# Fitting a helical minibinder to a CopY family regulator

This site on a bacterial CopY family transcriptional regulator poses a mixed chemical problem. Its helices expose aromatic and aliphatic side chains close to aspartates and glutamates, while neighboring loops offer backbone groups for hydrogen bonding. A binder has to cover nonpolar surface while leaving polar groups with partners or access to water.

Target sequence: MSKSAKFEGYGKLLGSLEQDIMELLWNKGEASGREVHANIASSRQVALTTVLTVLERLAKKGLVRKTKGESVFLFRPGYTRDEFARAVSQDVFKGIMDISSSGICASFVDALADADPDELERLSALIDSKKRELQEKEGK

Starting binder, 90 residues: SSEMAFLSPEQRQIVRRLRPLERRIARFIQRHGASEEEVDRMANRAAYGLFRILRERVGGNEDLIILIYMNVLELMYNYVEREEAAEAAQ

Here is the predicted structure of the unmutated complex.
Amino acid sequence: MSKSAKFEGYGKLLGSLEQDIMELLWNKGEASGREVHANIASSRQVALTTVLTVLERLAKKGLVRKTKGESVFLFRPGYTRDEFARAVSQDVFKGIMDISSSGICASFVDALADADPDELERLSALIDSKKRELQEKEGK
Amino acid sequence: SSEMAFLSPEQRQIVRRLRPLERRIARFIQRHGASEEEVDRMANRAAYGLFRILRERVGGNEDLIILIYMNVLELMYNYVEREEAAEAAQ
Repeated sequence: MSKSAKFEGYGKLLGSLEQDIMELLWNKGEASGREVHANIASSRQVALTTVLTVLERLAKKGLVRKTKGESVFLFRPGYTRDEFARAVSQDVFKGIMDISSSGICASFVDALADADPDELERLSALIDSKKRELQEKEGK
Repeated sequence: SSEMAFLSPEQRQIVRRLRPLERRIARFIQRHGASEEEVDRMANRAAYGLFRILRERVGGNEDLIILIYMNVLELMYNYVEREEAAEAAQ
């Protein structure tokens, strides 16, 4: 993975159009920009130039690979759906271990809301301790 | 509220097959002999919270959300396994 944030854009800024394009490419394997637009335009109003702009942005992020075809550029996923899912899952897991960011750790704390307040404090401290341990390992 | 209402019946069945893993993680966090009802309640709320986060970050593609959810559960399970093994070695 590049720099410390591997697929940094995956879980943060993949908008609904970007998701639709990625799912199309994961299913088709490879397509021209015109083919992508034709498929997307069947269910939403979007200009070809907008689709091409988003494809170029996905290519700069490494999520899509652009190659020269016979007369047009072709686009394909830079990573499989499984590879993308794994990268996002690692980011989500790191977020879960950060109690201050309202992740699943916050949901576990909320799930114990009917429990003794002292148990909630102990659980929070345990989660904080593990967060520090994981951050030390991730500092490689 | 219906946490899984946005999923198809087939997708719900896949998520239900992950219940033992969710309970294993919840029991580890409880640590002091919580009742099965308390473990189930925690597992349900944690699953709901995780799906909410994934929908917010990934959007409306339910198959991708389930794939990511399964991967996160695997990461959490591996973490629990390592922590219990380390405690047993003490």

The structures and outcomes described here are all computed predictions, with no laboratory measurement behind them. Each round mutates the parent sequence, meaning the best design so far, and is compared with it. Residues belong to the binder unless labeled as the target's.

## Round 1

We begin with E to R at position 56, in helix 2, where the glutamate has no steady target contact. With this mutation, predicted association seems to deteriorate sharply. No reliable binding pose emerges, and the contacts do not explain why, so the starting design remains the parent sequence.

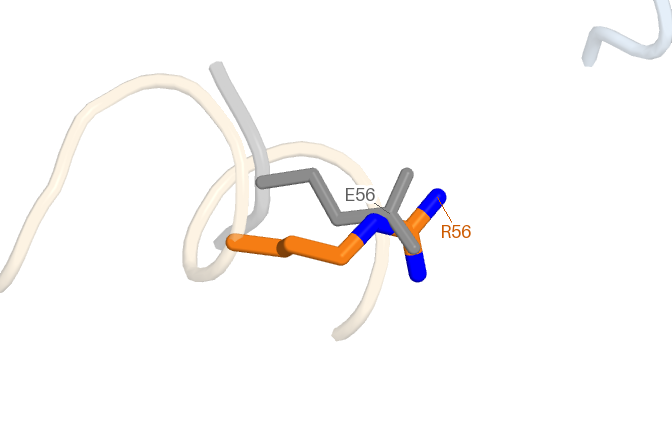
E to R at position 56, with the old side chain gray and the new one orange; target residues, blue in other close-ups, are too distant to be drawn. Only one of the repeated predictions is pictured each time, with dashes for its possible hydrogen bonds; only those that persist from model to model count as bonds in the text.

## Round 2

The mutations are R to K at position 57, V to A at 58 and V to E at 72. R57 hydrogen-bonds to the backbone of target G11, V58 grazes target Q19, and V72 rests against target S89 and V92. Incorporating all three is expected to reduce affinity greatly. The binder cannot be placed with confidence; burying a charge at 72 is one plausible cause.

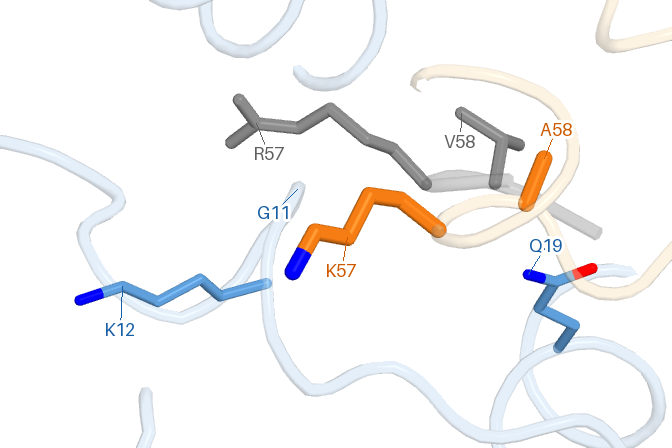
R to K at position 57 and V to A at 58, near target G11, K12 and Q19.

## Round 3

M to L at position 76 changes a helix 3 residue that touches target F93 and F108. Predicted effect on binding: probable impairment. The pose becomes uncertain, perhaps because branched leucine cannot follow flexible methionine's path between the aromatic rings.

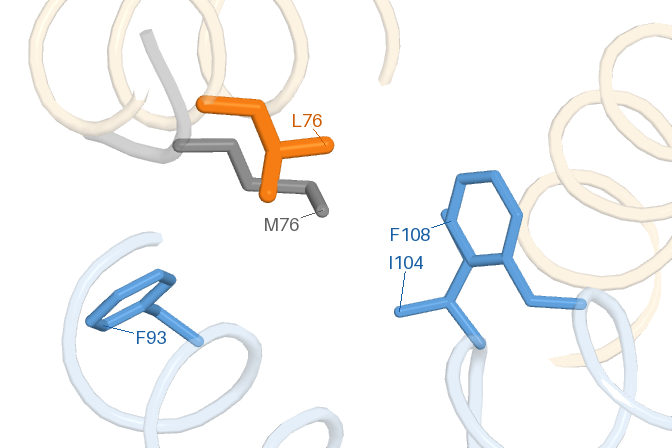
M to L at position 76, near target F93, I104 and F108.

## Round 4

Next come R to L at position 45, L to D at 50 and L to A at 75. R45 lightly touches target A113, L50 brushes target V92 and I96, and L75 lies against target S89, Q90 and F93. With these mutations, modelled association seems to deteriorate severely. No convincing complex forms. Both a carboxylate near nonpolar surface and lost bulk at 75 could contribute.

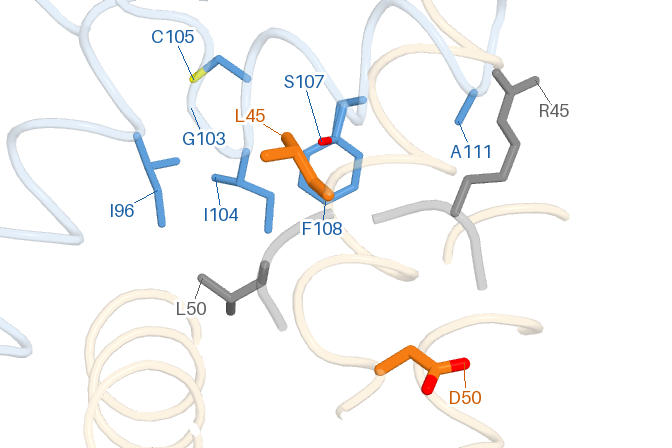
R to L at position 45 and L to D at 50, with target residues including I96, F108 and A111.

## Round 5

R to E at position 57 reverses the charge of the helix 2 residue bonded to target G11. Incorporating it is predicted to reduce affinity. The binder's placement is unresolved. Glutamate cannot donate a hydrogen bond to a backbone carbonyl, which may explain the loss.

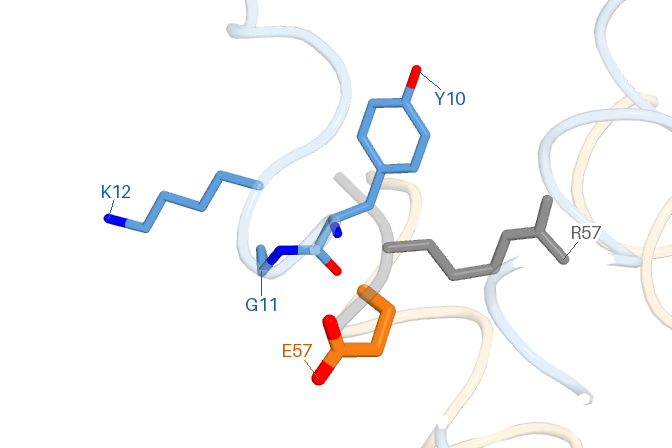
R to E at position 57, near target Y10, G11 and K12.

## Round 6

Q to V at position 30 alters a helix 1 residue that just reaches target L112. Computed effect on binding: probable improvement, and this variant becomes the parent sequence.

V30 itself has no steady target contact, but the binder shifts: R45 gains a salt bridge to target D110, and I53 meets target L112. The benefit therefore appears indirect, arising from how helix 2 is seated.

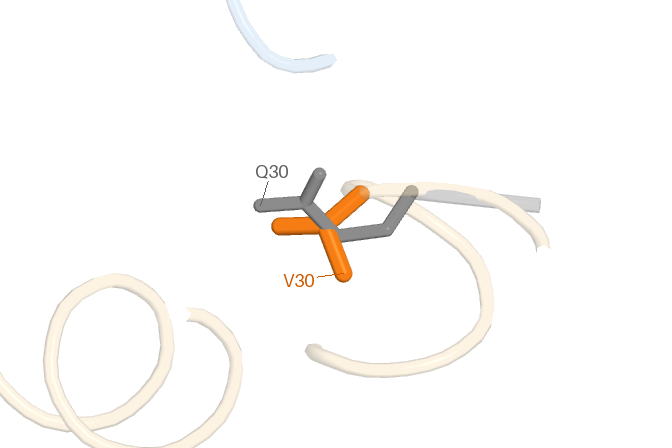
Q to V at position 30, with no target residue near enough to draw.

## Round 7

This round combines V to Q at position 30, I to L at 53 and E to R at 56. V30 has no steady partner, I53 touches target L112, L120 and L123, and E56 skims target G11, K12 and L120. With this combination, predicted association seems to deteriorate greatly. No dependable pose results, possibly because restoring glutamine undoes the shift. V30 stays.

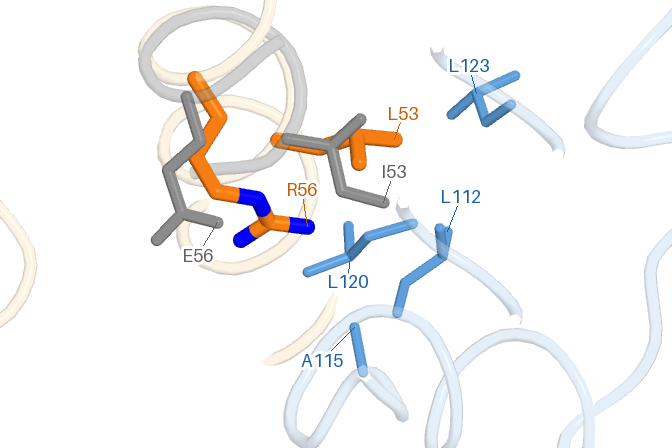
I to L at position 53 and E to R at 56, near target L112, A115, L120 and L123.

## Round 8

V to D at position 72 replaces the helix 3 side chain against target S89 and V92. Incorporating it is expected to reduce affinity sharply. The complex is left undefined. Aspartate is close to valine in size, so the likely cost is stripping water from its charge.

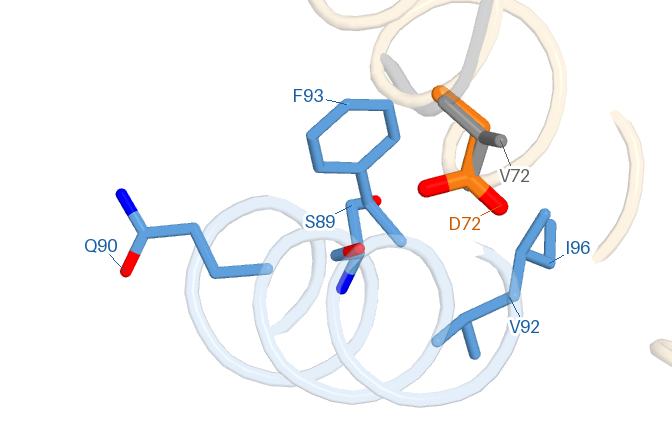
V to D at position 72, with target residues including S89, V92 and F93.

## Round 9

I to L at position 53 now comes alone, where isoleucine meets target L112, L120 and L123. Predicted effect on binding: probable wash, so the parent sequence is unchanged. Leucine keeps target L120 and L123 but loses target L112; the two isomers apparently cover this nonpolar patch about equally well.

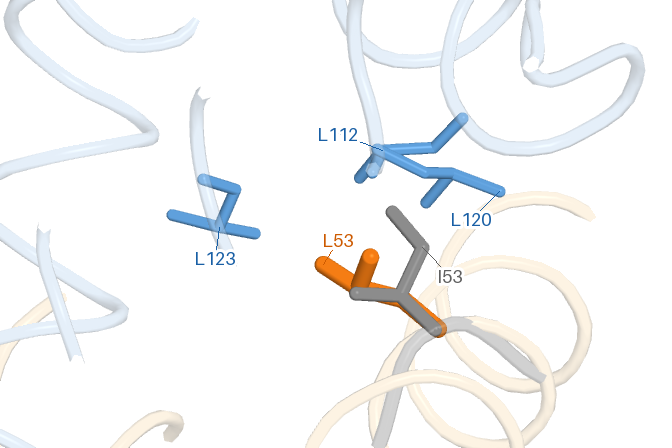
I to L at position 53, near target L112, L120 and L123.

## Round 10

The mutations are R to A at position 57, L to E at 64 and Y to T at 79. R57 now touches target L120, L64 meets target W26 and F84, and Y79 covers target F93, M97, G103 and I104. With these changes, computed association seems to deteriorate severely. No trustworthy pose remains, plausibly because both ends of helix 3's contact strip lose hydrophobic packing.

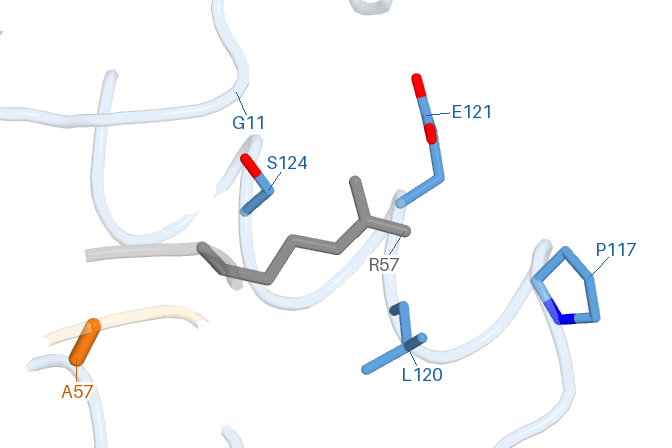
R to A at position 57, with target residues including G11, L120 and E121.

## Round 11

Here we have R to V at position 45, L to V at 75 and Y to V at 79. R45 pairs with target D110, while L75 and Y79 share target F93 among their partners. Incorporating the valines is predicted to reduce affinity greatly. The binder finds no clear seat. Valine has a short reach, carries no charge and is less suited to helices, any of which may matter.

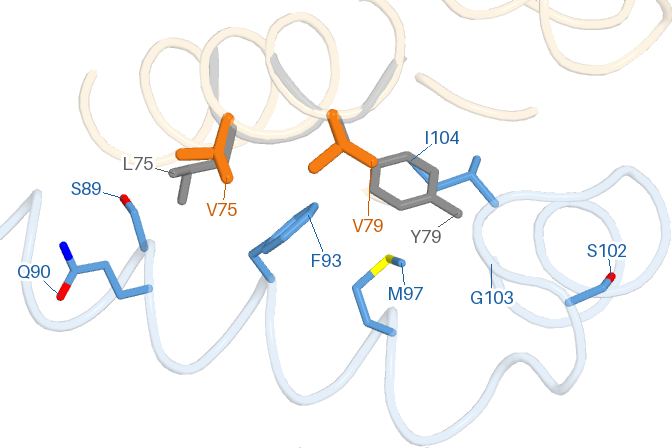
L to V at position 75 and Y to V at 79, with target residues including S89, F93, M97 and I104.

## Round 12

N to E at position 61 accompanies L to E at 64 and Y to A at 79. The loop residue N61 touches target Q19 and E23; L64 and Y79 have the contacts described in round 10. Modelled effect on binding: probable severe impairment. No reliable arrangement appears. Added negative charge near target E23 may compound the loss of nonpolar contact.

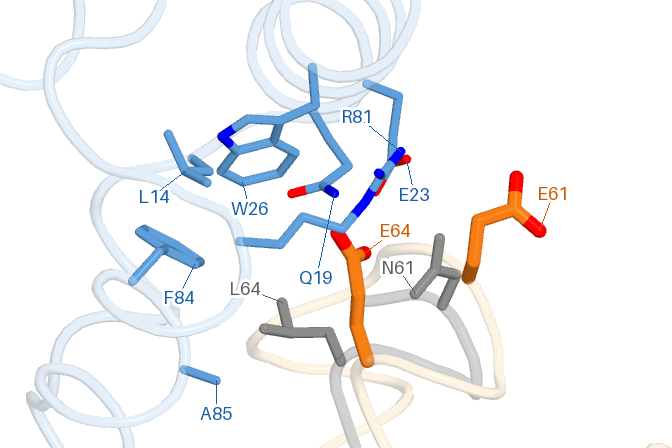
N to E at position 61 and L to E at 64, with target residues including Q19, E23, W26 and F84.

## Round 13

Helix 2 receives A to I at position 46, I to L at 53 and E to R at 56. A46 touches target V109, I53 sits on the target's leucine patch, and E56 skims target G11, K12 and L120. With these mutations, predicted association seems to improve, and all three enter the parent sequence.

I46 keeps target V109, and L53 settles on target L112. R56 lies along target P117 and L120 and forms a salt bridge with target E121, using both its hydrocarbon stem and its charged tip. Elsewhere, Y48 gains target A113, and the backbones of V58 and N61 hydrogen-bond to target Q19.

Compare rounds 1 and 7, where variants carrying R56 fare badly. Its value seems to depend on context, perhaps on V30, I46 or both, and no single mutation can take the credit.

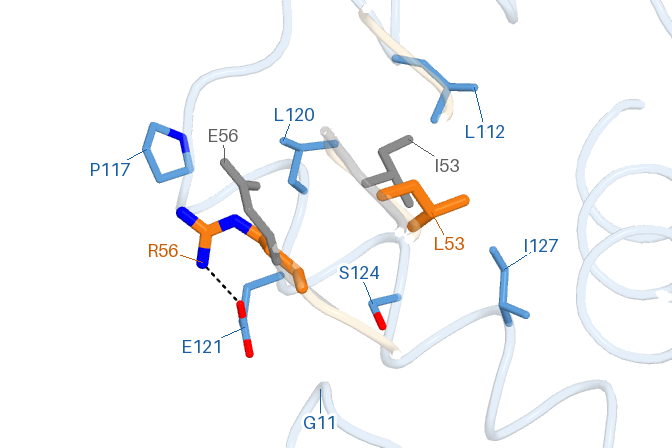
I to L at position 53 and E to R at 56, with target residues including L112, P117, L120 and E121.

## Round 14

The mutations are L to M at position 50, L to V at 53 and R to V at 56. L50 brushes target I96 and L112, L53 touches target L112, and R56 engages target P117, L120 and E121. Incorporating them is expected to reduce affinity.

M50 grazes target I96 and V53 retains target L112, but V56 reaches only target L120. A backbone hydrogen bond between R57 and target L13 also disappears. Losing this bond and the salt bridge may account for the decline.

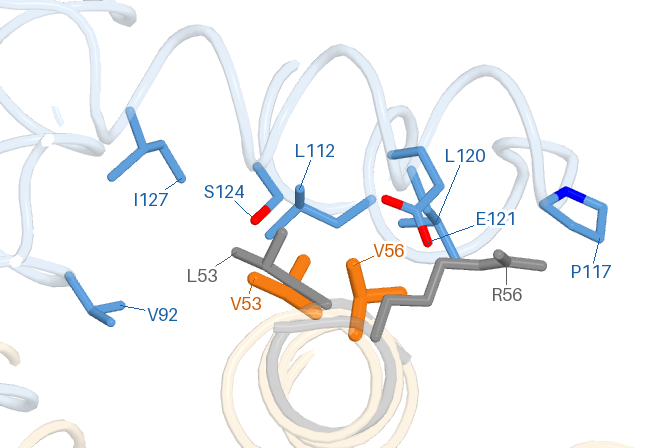
L to V at position 53 and R to V at 56, with target residues including L112, L120 and E121.

## Round 15

V to H at position 58 changes the end of helix 2, where the backbone bonds to target Q19. Predicted effect on binding: probable impairment. H58 has no steady contact, and the backbone bonds from R57 to target L13 and from N61 to target Q19 vanish. The larger ring may displace this whole segment.

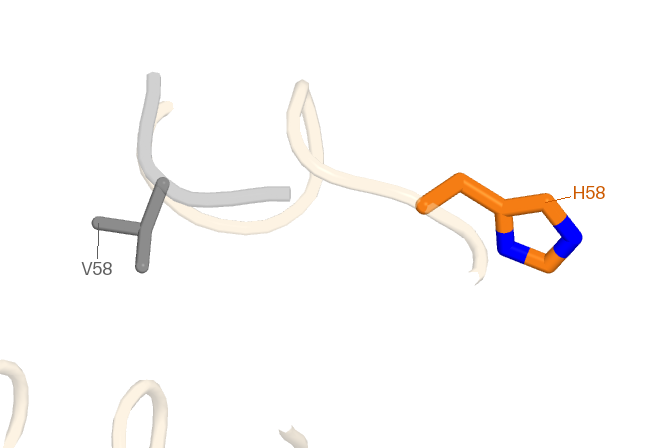
V to H at position 58, with no target residue near enough to draw.

## Round 16

N to D at position 61 replaces a loop residue that hydrogen-bonds to target E23 and, through its backbone, to target Q19. With this mutation, modelled association seems to deteriorate. D61 puts a negative charge beside target E23. Since the shape hardly changes, repulsion and the missing amide donor are the likely causes.

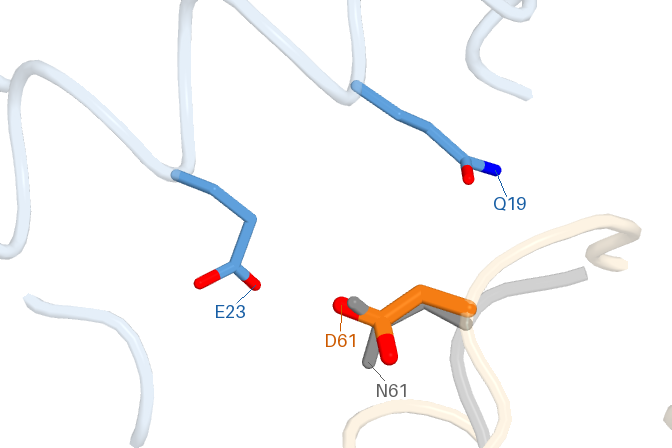
N to D at position 61, near target Q19 and E23.

## Round 17

Next are L to W at position 53, G to D at 59 and L to V at 64. L53 contacts target L112, the loop's G59 grazes target K12 and Q19, and L64 meets target F84. Incorporating these mutations is predicted to reduce affinity greatly.

The binder shifts. W53 reaches target F7, V92, I96 and L112, D59 meets target L14, and M76 gains target F108, while V64 only brushes target Q19 and E23. R45 loses its salt bridge to target D114, and R52 its hydrogen bonds to the backbone of target L112 and A113. The new packing apparently cannot repay these losses.

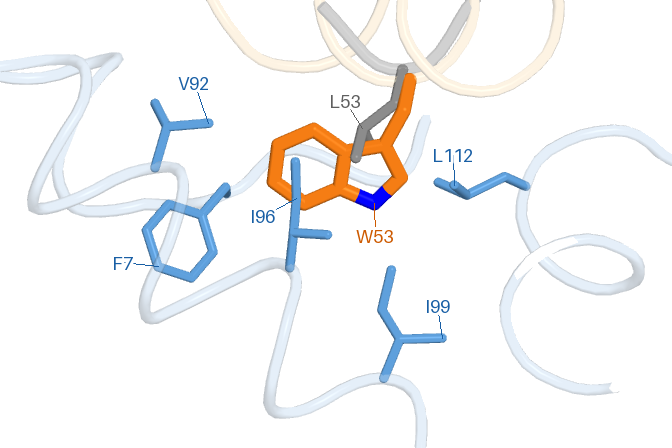
L to W at position 53, near target F7, V92, I96, I99 and L112.

## Round 18

R to V at position 45 comes with Y to R at 48 and V to E at 58. R45 pairs with target D110 and D114, both R45 and Y48 touch target A113, and V58's backbone bonds to target Q19. Computed effect on binding: probable severe impairment. No credible pose emerges. Removing the salt bridges is a plausible contributor, though it is not tested alone.

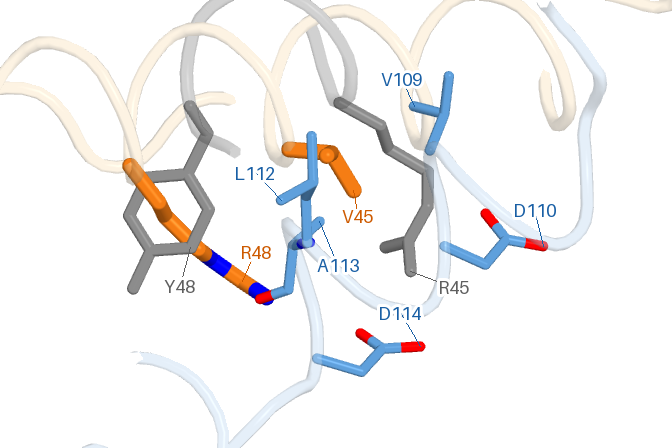
R to V at position 45 and Y to R at 48, with target residues including D110, A113 and D114.

## Round 19

L to Q at position 54 changes the helix 2 residue resting on target V92. With this mutation, predicted association seems to deteriorate sharply. The binder has no well-defined position, which suggests that even an uncharged amide is too polar for this contact.

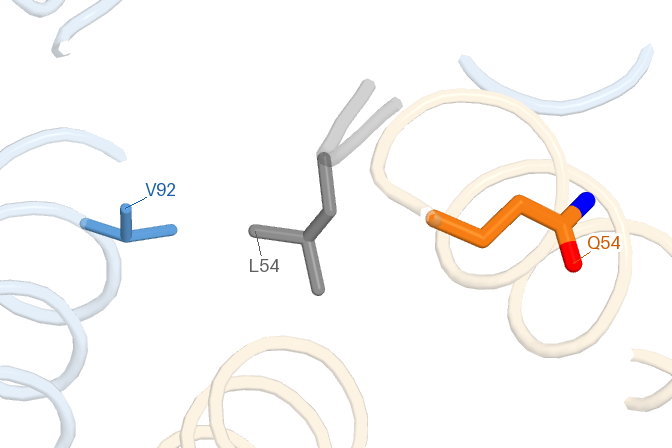
L to Q at position 54, near target V92.

## What the predictions favor

The best design is the variant from round 13, predicted to bind far better than the start. It carries Q to V at position 30, A to I at 46, I to L at 53 and E to R at 56.

Final sequence: SSEMAFLSPEQRQIVRRLRPLERRIARFIVRHGASEEEVDRMANRIAYGLFRLLRRRVGGNEDLIILIYMNVLELMYNYVEREEAAEAAQ

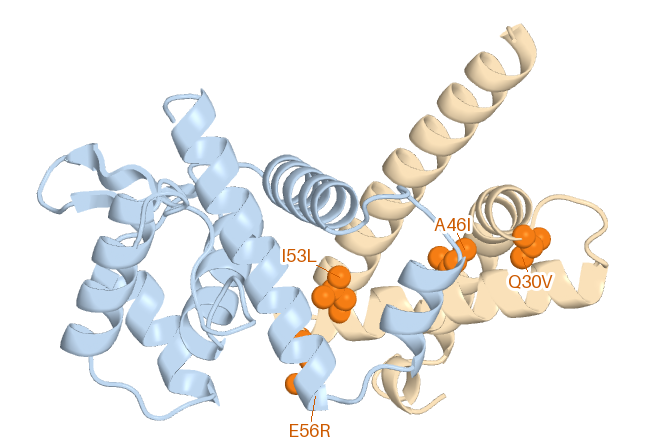
The final complex, with the target pale blue, the binder pale orange and side chains that differ from the start as orange spheres.

The predictions favor a hydrophobic face on helix 3, where L64, L67, I68, V72, L75, M76 and Y79 follow the target helix bearing F84, V92 and F93. Helix 2 extends that face through I46, leucine or isoleucine at 53, and L54. Single mutations most directly support keeping L54, V72 and M76, along with V30, which seems to act indirectly.

Around this core, the favored design meets target carboxylates with arginines at 45 and 56 and a neutral donor, asparagine, at 61. R52 bonds to the target's backbone, while R57 and a compact V58 preserve the backbone contacts near target L13 and Q19. The predictions argue against acidic residues at 57, 61 or 72, a polar residue at 54, histidine at 58, and combinations that shorten L75 or Y79 or remove R45.